# An antibody Fv against glycine cleavage system H protein

Our target was glycine cleavage system H protein from Bacteroidota: MKYSKEHTWVTIEGDTATVGISHFAQQQLGDIVYVDVESVGTTLAQDAIFGTIEAIKTVSDLFMPIAGEVVAFNEELLQHPEKVNKHPYTEGWIIKIKPTQPQEYDLLLSEEEYNELYAQV

Our starting antibody Fv was: VH: QVQLVQSGAEVKKPGASVKVSCKASGYTFTDHLIHWVRQAPGQGLEWVGWIYPKSGKTWYAQKFRGRVTMTRDTSISTAYMELSRLRSDDTAVYYCARTGGAGAFKDDGLDPWGRGTLVTVSS VL: QAVLTQPPSVSGAPGQRVTISCTGSSSNIGAGEDVHWYQQLPGTAPKLLIYEDNKRPSGVPDRFSGSKSGTSASLAITGLQAEDEADYYCQSFDSSLGAHVFGGGTQLTVL

Structure prediction before any mutation:
């Protein structure tokens, strides 16, 4: 698992990658009330916005950790957005993509590098 | 320059409604939240709620739920706050204010603010 | 009672340092929520002075600084000037209320 500086995580299994937001990011947002992804079926570059996430405190854009075609949205989040708070790395996944520039993954932050920058509490 | 221009002062009777406008310029209106904050004469700041212009999603402080409605018109970059069933203790200056940063897991400090709209509720 | 407690007033002489406290609870500042500070000059709208605990927007002098520890935040003003005479408000988010909250405000007088 690797992380972008925009707090998205990504894991790759075969030709498919799964994307969500980090535990740090969901803590910063607080209670999530809505996740909006209209990008399924599109190809997006690294750091492009693929959706939005809305919390009681504020709203945030969601950024591609690597370039890819967005092939799925986790539709359970339409009824249960709190899964992003409770299980950000498992049930709280947001999109699945087919990477178009898989070499970008190797340049992302490792868990240790990400935690040194952001999870200091 | 980033600006929020608010509608003019209003005088209302108890039981009426008021709709205050907040026209944004100098930035992408849909990328930032608009907060509404009021200040009664001689008093402090009180948060009313926010609207996200991209989606129209709103969140209101508990005290105002059922009486406040926040809307926007993205074609003219304008946010609105309507407060119904006005009482004399709703007399205040009503400010709109933008979040300083667009999206991304960051700060919601309010910058800039509109100049405020005085709403006076008197019989 | 304000959710965030500030002293009603503080005073200082020109050139001095003053601090303004903002005391919250475990549901706001103590939960790690950011604190923002606003200056309100007489008859004007509030102006963002400090955001994310200790950051200054462009145009705010470095004699204004913010800090946060435990359930409290502090605004420090060094080199106090007559133009600093204003009301100052802290702001944070309270998770138990599901609301943004302001302190009661502090009137700074420059003597």
């Amino acid at each position: 698992m690797k992380y972008s500086k925009e707090h998205t995580w990504v894991t790759i299994e075969g030709d498919t990658a799964t994307v969500g937001i980090s535990h740090f990011a969901q803590q910063q947002l607080g209670d999530i009330v809505y996740v909006d992804v209209e990008s399924v079926g599109t190809t997006l570059a690294q750091d492009a916005i693929f959706g939005t996430i809305e919390a009681i405190k504020t709203v945030s854009d969601l950024f591609m950790p690597i370039a890819g075609e967005v092939v799925a949205f986790n539709e359970e989040l339409l009824q249960h957005p709190e899964k992003v708070n409770k299980h950000p790395y498992t049930e709280g996944w947001i999109i699945k993509i087919k990477p178009t520039q898989p070499q970008e993954y190797d340049l992302l932050l490792s868990e240790e590098e990400y935690n040194e920058l952001y999870a200091q509490v | 320059q980033v600006q929020l221009v608010q509608s003019g002062a209003e005088v209302k009777k108890p039981g009426a409604s008021v709709k205050v406008s907040c026209k944004a310029s100098g930035y992408t209106f849909t990328d930032h939240l608009i907060h509404w904050v009021r200040q009664a004469p001689g008093q402090g700041l009180e948060w009313v709620g926010w609207i996200y212009p991209k989606s129209g999603k709103t969140w209101y402080a508990q005290k105002f739920r059922g009486r406040v409605t926040m809307t926007r018109d993205t074609s003219i970059s304008t946010a609105y706050m309507e407060l119904s069933r006005l009482r004399s203790d709703d007399t205040a200056v009503y400010y709109c204010a933008r979040t300083g940063g667009a999206g991304a897991f960051k700060d919601d400090g309010l910058d800039p603010w509109g100049r405020g709209t005085l709403v006076t509720v008197s019989s | 009672q304000a959710v965030l407690t500030q002293p009603p007033s503080v005073s200082g002489a020109p050139g001095q340092r003053v601090t303004i406290s903002c005391t919250g609870s475990s549901s706001n500042i103590g939960a790690g929520e950011d604190v923002h500070w606003y200056q309100q000059l007489p008859g004007t709208a509030p102006k963002l002075l400090i955001y994310e605990d200790n950051k200054r927007p462009s145009g705010v002098p470095d004699r204004f600084s913010g800090s946060k520890s435990g359930t409290s935040a502090s605004l420090a003003i060094t080199g106090l000037q007559a133009e600093d005479e204003a009301d100052y408000y802290c702001q944070s988010f309270d998770s138990s209320l599901g609301a943004h909250v302001f302190g009661g405000g502090t009137q700074l007088t420059v003597l």

The site centred on the target's stretch from Glu54 to Asp61, two strands joined by a turn at Ile56. Beside it lay His7 and a helix bearing Ala25 and Leu29.

Antibody residues are labelled HC (heavy chain) or LC (light chain) and numbered sequentially along each chain. Each round mutated the best design so far, the parent. Every structure and binding outcome here was computed, not measured.

## The two CDR3 loops

Round 1 paired HC Phe105 to Asn with LC Phe93 to Trp. The HC ring had rested against target residues including His7, Ala25 and Leu29, and the LC ring against target Ile56 and Lys57. What happened to predicted binding was that it fell sharply. The variant could not be placed reliably on the target, so we could neither read its contacts nor blame one mutation.

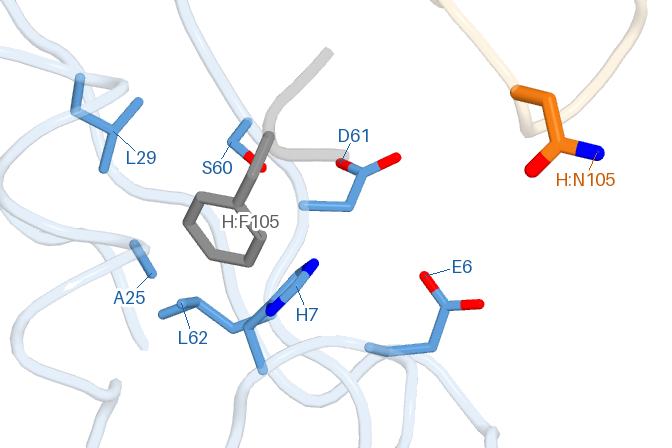
HC Phe105 (gray) to Asn (orange), overlaid on the parent's pose, with target His7, Ala25, Leu29 and Ser60 (blue). The close-ups each come from a single predicted structure, whose polar contacts are dashed; some don't hold up in repeat predictions, and the text doesn't count them.

Round 2 changed that same HC ring alone, Phe105 to Leu. Honestly, in the prediction this mutant looked like a big improvement, and it became the parent. The leucine kept target His7 and Leu29 and reached Phe24 and Gln28. Nearby, HC Ala104 gained a backbone hydrogen bond to target Glu6, and HC Lys106 a salt bridge to target Asp61. A smaller hydrophobic group probably let the loop settle better.

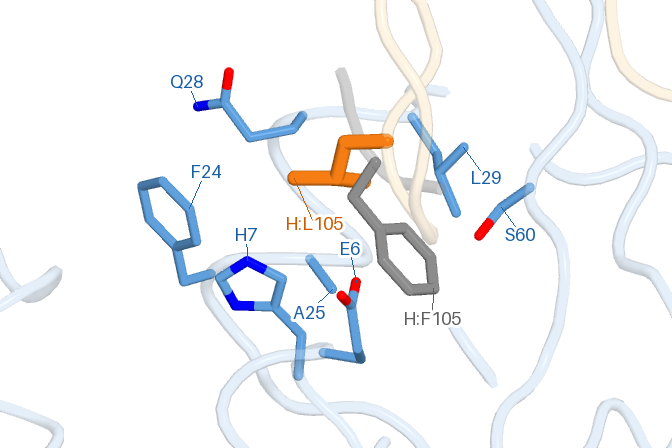
HC Phe105 to Leu, with target His7, Phe24, Gln28 and Leu29.

## CDR-H2 and CDR-L3

Round 3 combined HC Lys57 to Asn with LC Gly98 to Lys. The old lysine had leaned on target Glu54, while the glycine had only grazed target Ile56. Swapped into the parent, the pair boosted modelled binding, and both were carried forward. HC Asn57 hydrogen-bonded to target Glu54, and LC Lys98 lay against target Ile56. Either contact could have helped.

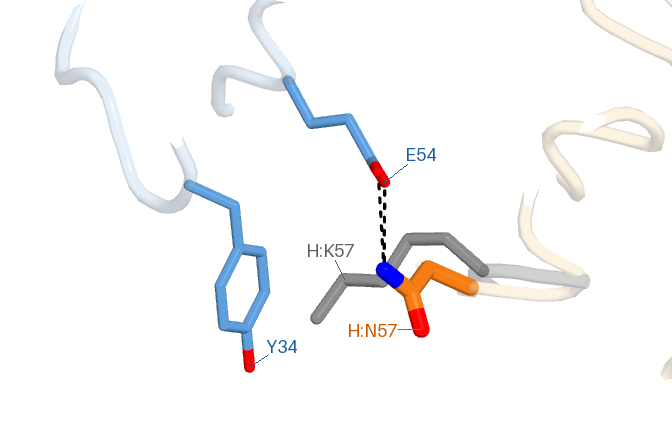
HC Lys57 to Asn, with target Tyr34 and Glu54.

## CDR-H3 between helix and strand

Round 4 took HC Leu105 to Ala, shortening a side chain that in this parent touched target His7, Ala25, Gln28 and Leu29. Following this mutation, the antibody was predicted to bind far more weakly. Alanine only brushed the patch, and HC Ala104 lost its hydrogen bonds to target Glu6 and Asp61. A methyl group was probably too small to anchor the loop.

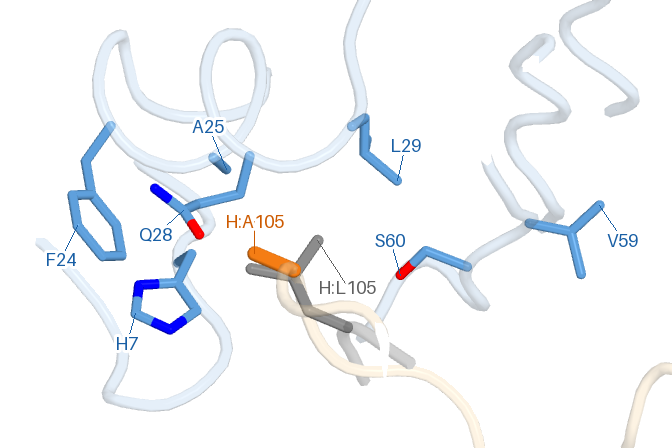
HC Leu105 to Ala, with target His7, Ala25, Gln28 and Leu29.

Round 5 brought HC Gly103 to Leu and HC Lys106 to Gly. The old glycine had scarcely reached target Glu6. The lysine had contacted target Val59, paired with Asp61 and made backbone hydrogen bonds to Thr58 and Val59. Our model estimated that the pair diminished binding. HC Leu103 met target Val59 and Ser60, but HC Gly106 only skimmed target Thr58, and HC Ala104 lost hydrogen bonds. The new packing apparently did not cover those losses.

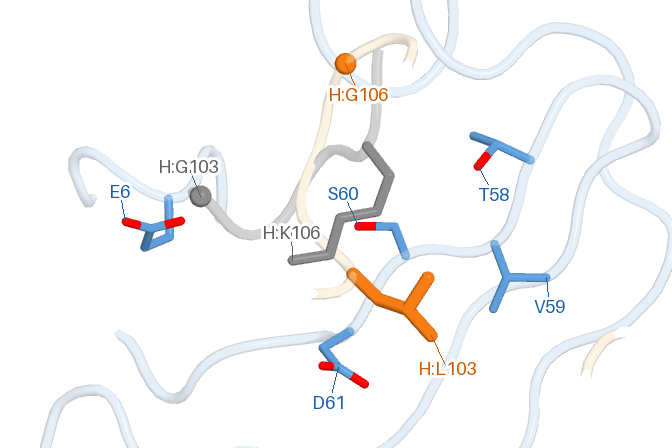
HC Gly103 to Leu and HC Lys106 to Gly, with target Glu6 and Thr58 through Asp61.

## CDR-L3 at the turn

Round 6 tried LC His100 to Asp. The histidine had sat against target Lys57 and hydrogen-bonded to its backbone. What happened to computed binding was that it roughly stayed put, so we kept the parent. Aspartate held no lasting contact, which suggested that the histidine's contacts contributed little on balance.

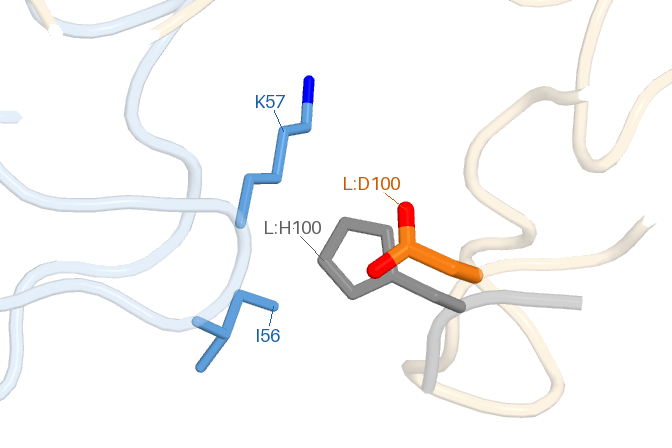
LC His100 to Asp, with target Ile56 and Lys57.

## The far side of the CDR-H3 tip

Round 7 made HC Lys106 to Gly alone, replacing the residue that held target Thr58, Val59 and Asp61. Honestly, the modelled mutant looked like a big step backward, bigger than the pair in round 5. Glycine again only skimmed target Thr58, and HC Ala104 again lost hydrogen bonds. Less packing and more flexibility probably loosened the loop.

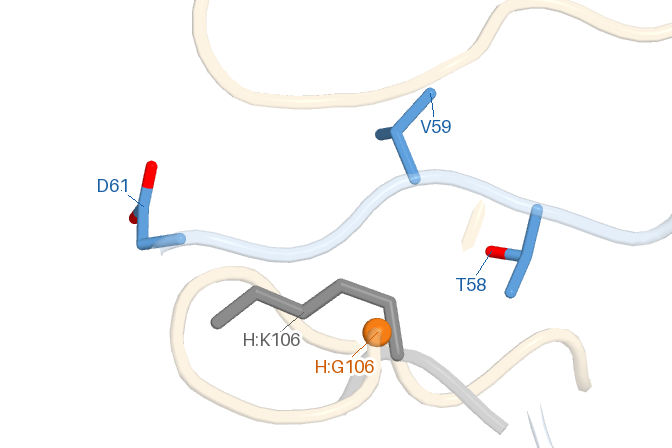
HC Lys106 to Gly, with target Thr58, Val59 and Asp61.

Round 8 changed HC Asp107 to His, where the aspartate had hydrogen-bonded to target Gln28. Swapped into the parent, this mutation impaired predicted binding. Histidine found no stable partner, perhaps because its ring could not sit where the compact carboxylate had.

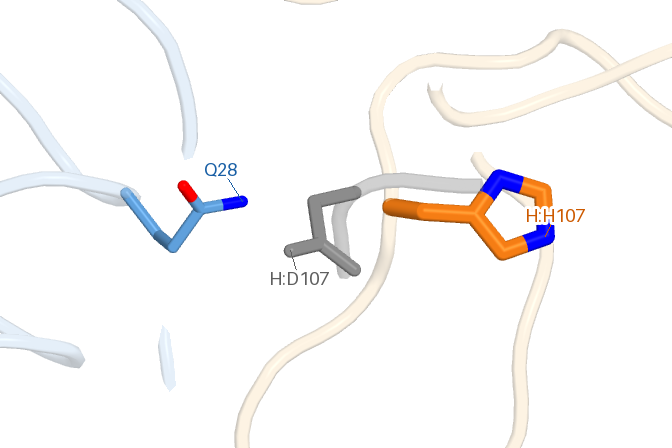
HC Asp107 to His, with target Gln28.

Round 9 took HC Lys106 to Pro, revisiting the lysine with its backbone hydrogen bonds and salt bridge to target Asp61. Following this mutation, the antibody was expected to bind more strongly, and it became the parent.

Proline gave up those polar contacts and nestled against target Val59 and Ser60. The loop's backbone hydrogen bonds shifted: HC Ala104 lost its own, while HC Gly103 gained one to target Asp61 and HC Leu105 one to target Ser60. So the salt bridge was dispensable. Unlike glycine, proline probably supplied both packing and a useful restraint on the backbone.

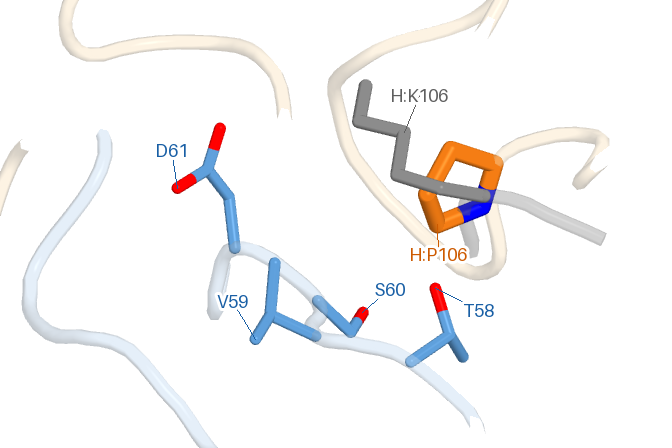
HC Lys106 to Pro, with target Thr58, Val59, Ser60 and Asp61.

## CDR-L3 beside target Ile56

Round 10 reversed a charge with LC Lys98 to Glu, at a residue resting on target Ile56. Our model estimated that binding was essentially unchanged, and lysine stayed. Glutamate kept that contact, although it sat near the likewise negative target Asp31. Charge seemed to matter little here.

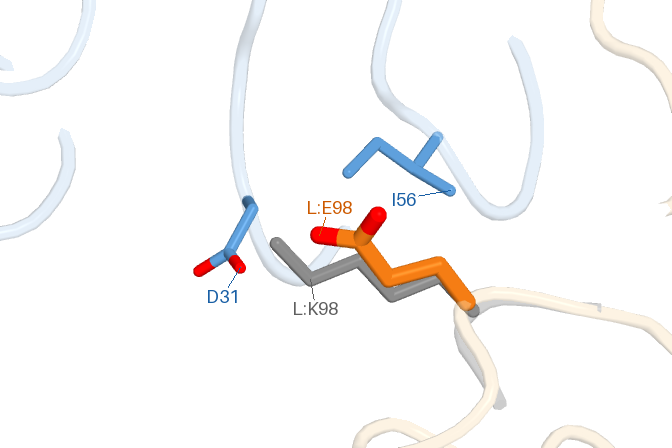
LC Lys98 to Glu, with target Asp31 and Ile56.

## CDR-H3 beside target Asp61

Round 11 changed HC Gly103 to Val. The glycine had been hydrogen-bonded, backbone to backbone, with target Asp61. What happened to predicted binding was that it dropped steeply. Valine touched target Val59 but lost that bond, while HC Ala104 left target Glu6 and Phe63, and HC Leu105 left target His7. The branched side chain probably displaced the loop.

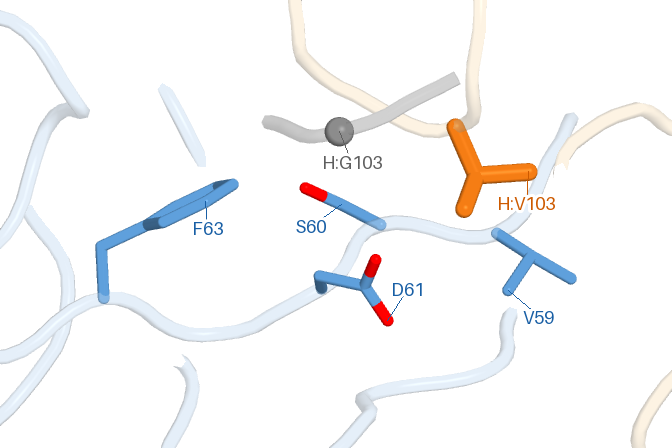
HC Gly103 to Val, with target Val59, Ser60, Asp61 and Phe63.

Round 12 put just a methyl group on that same partner of target Asp61, with HC Gly103 to Ala. Honestly, this too looked like a large setback in the prediction. Alanine kept the bond and added another to target Ser60, so the contacts did not explain the result. The loop may have needed a backbone shape that only glycine adopts comfortably.

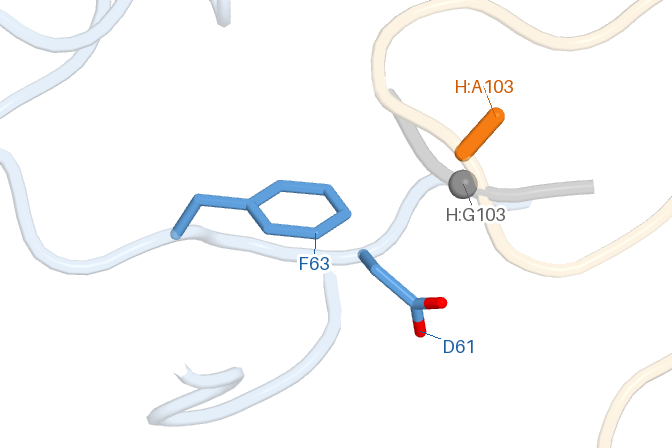
HC Gly103 to Ala, with target Asp61 and Phe63.

## Across CDR-H2 and CDR-H3

Round 13 tried HC Trp59 to Leu, where the indole had covered target Ile56. Swapped into the parent, the mutation weakened modelled binding. Leucine still touched the same residue, but presumably offered less surface than the broad ring.

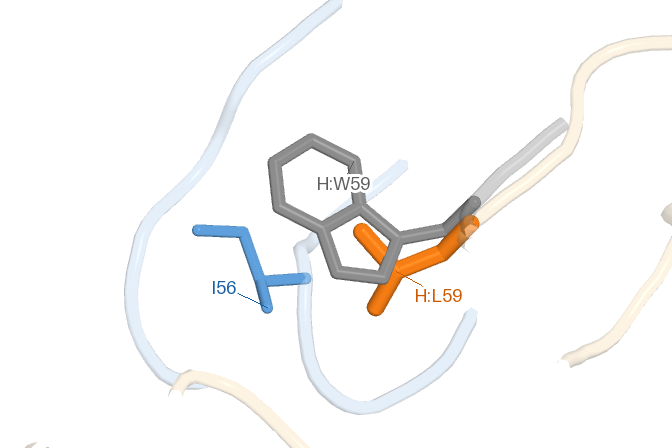
HC Trp59 to Leu, with target Ile56.

Round 14 made HC Gly103 to Leu alone, again at the backbone link to target Asp61. Following this mutation, the antibody was predicted to bind much more weakly. Leucine kept the link and contacted target Val59 and Ser60. However, HC Lys54 lost its salt bridge to target Asp61, HC Ala104 left target Glu6, and HC Leu105 left target His7. This again suggested a loop shape that depended on glycine.

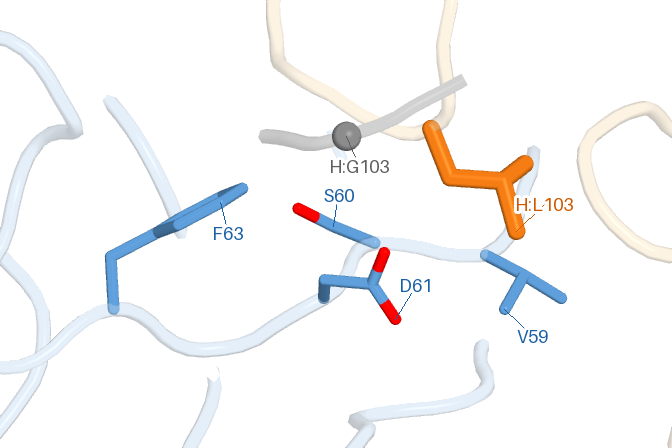
HC Gly103 to Leu, with target Val59, Ser60, Asp61 and Phe63.

Round 15 took HC Leu105 to Thr. The leucine had sat among target His7, Phe24, Ala25, Gln28 and Leu29. Our model estimated that the mutation greatly diminished binding. Threonine made no persistent contact, and HC Ala104 and Pro106 lost packing too. A short, polar side chain probably could not fill this largely hydrophobic patch.

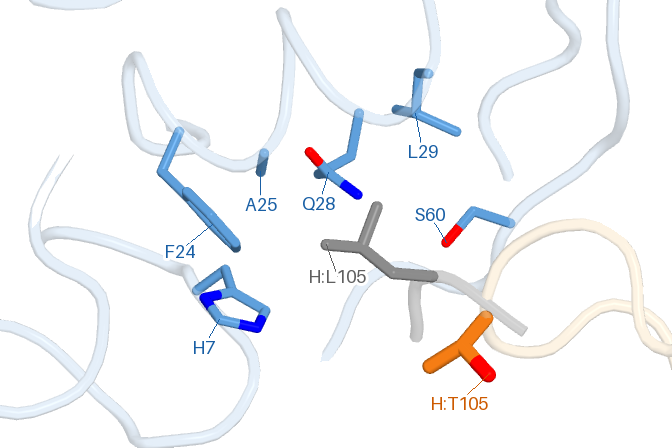
HC Leu105 to Thr, with target His7, Phe24, Ala25, Gln28 and Leu29.

Round 16 combined HC Trp59 to Phe with HC Pro106 to Ser. The tryptophan had touched target Ile56, and the proline target Val59 and Ser60. What happened to computed binding was that it went far down. Phenylalanine reached target Val33 and Ile56, but serine hardly met target Thr58, and HC Gly103 lost its bond to target Asp61. A looser CDR-H3 was a plausible cause, though neither mutation was tested alone.

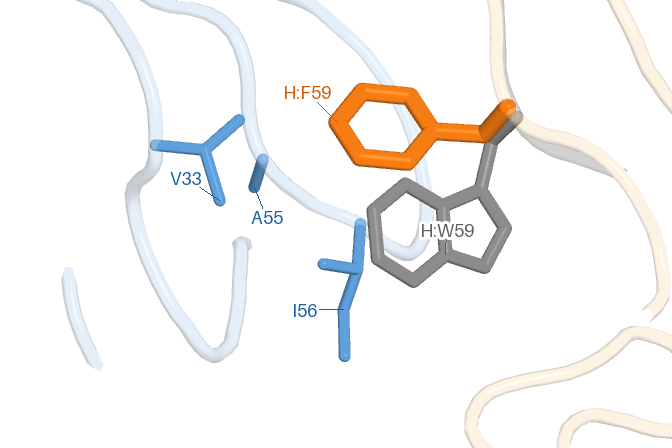
HC Trp59 to Phe, with target Val33, Ala55 and Ile56.

## The whole interface

The best design came from round 9 and was predicted to bind far better than the start. It carried HC Lys57 to Asn, HC Phe105 to Leu, HC Lys106 to Pro and LC Gly98 to Lys, and its interface was modelled with confidence.

Its sequence was: VH: QVQLVQSGAEVKKPGASVKVSCKASGYTFTDHLIHWVRQAPGQGLEWVGWIYPKSGNTWYAQKFRGRVTMTRDTSISTAYMELSRLRSDDTAVYYCARTGGAGALPDDGLDPWGRGTLVTVSS VL: QAVLTQPPSVSGAPGQRVTISCTGSSSNIGAGEDVHWYQQLPGTAPKLLIYEDNKRPSGVPDRFSGSKSGTSASLAITGLQAEDEADYYCQSFDSSLKAHVFGGGTQLTVL

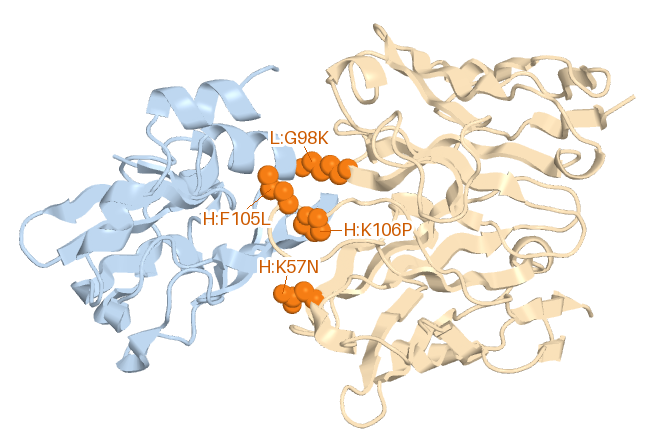
The final complex, with the target pale blue, the antibody pale orange and side chains differing from the start as orange spheres.

So what did this target want? Above all, the predictions favored a well-seated CDR-H3: glycine at HC 103 beside target Asp61, leucine at HC 105 against the target's helix and His7, and proline at HC 106 on target Val59 and Ser60. They preferred aspartate to histidine at HC 107, and a broad tryptophan at HC 59 over target Ile56. HC Asn57 and LC Lys98 were favored as a pair, while LC 98 and LC 100 each tolerated an acidic residue.

The predictions argued against adding a side chain at HC 103, against small, polar or bulky aromatic residues at HC 105, and against glycine, and possibly serine, at HC 106.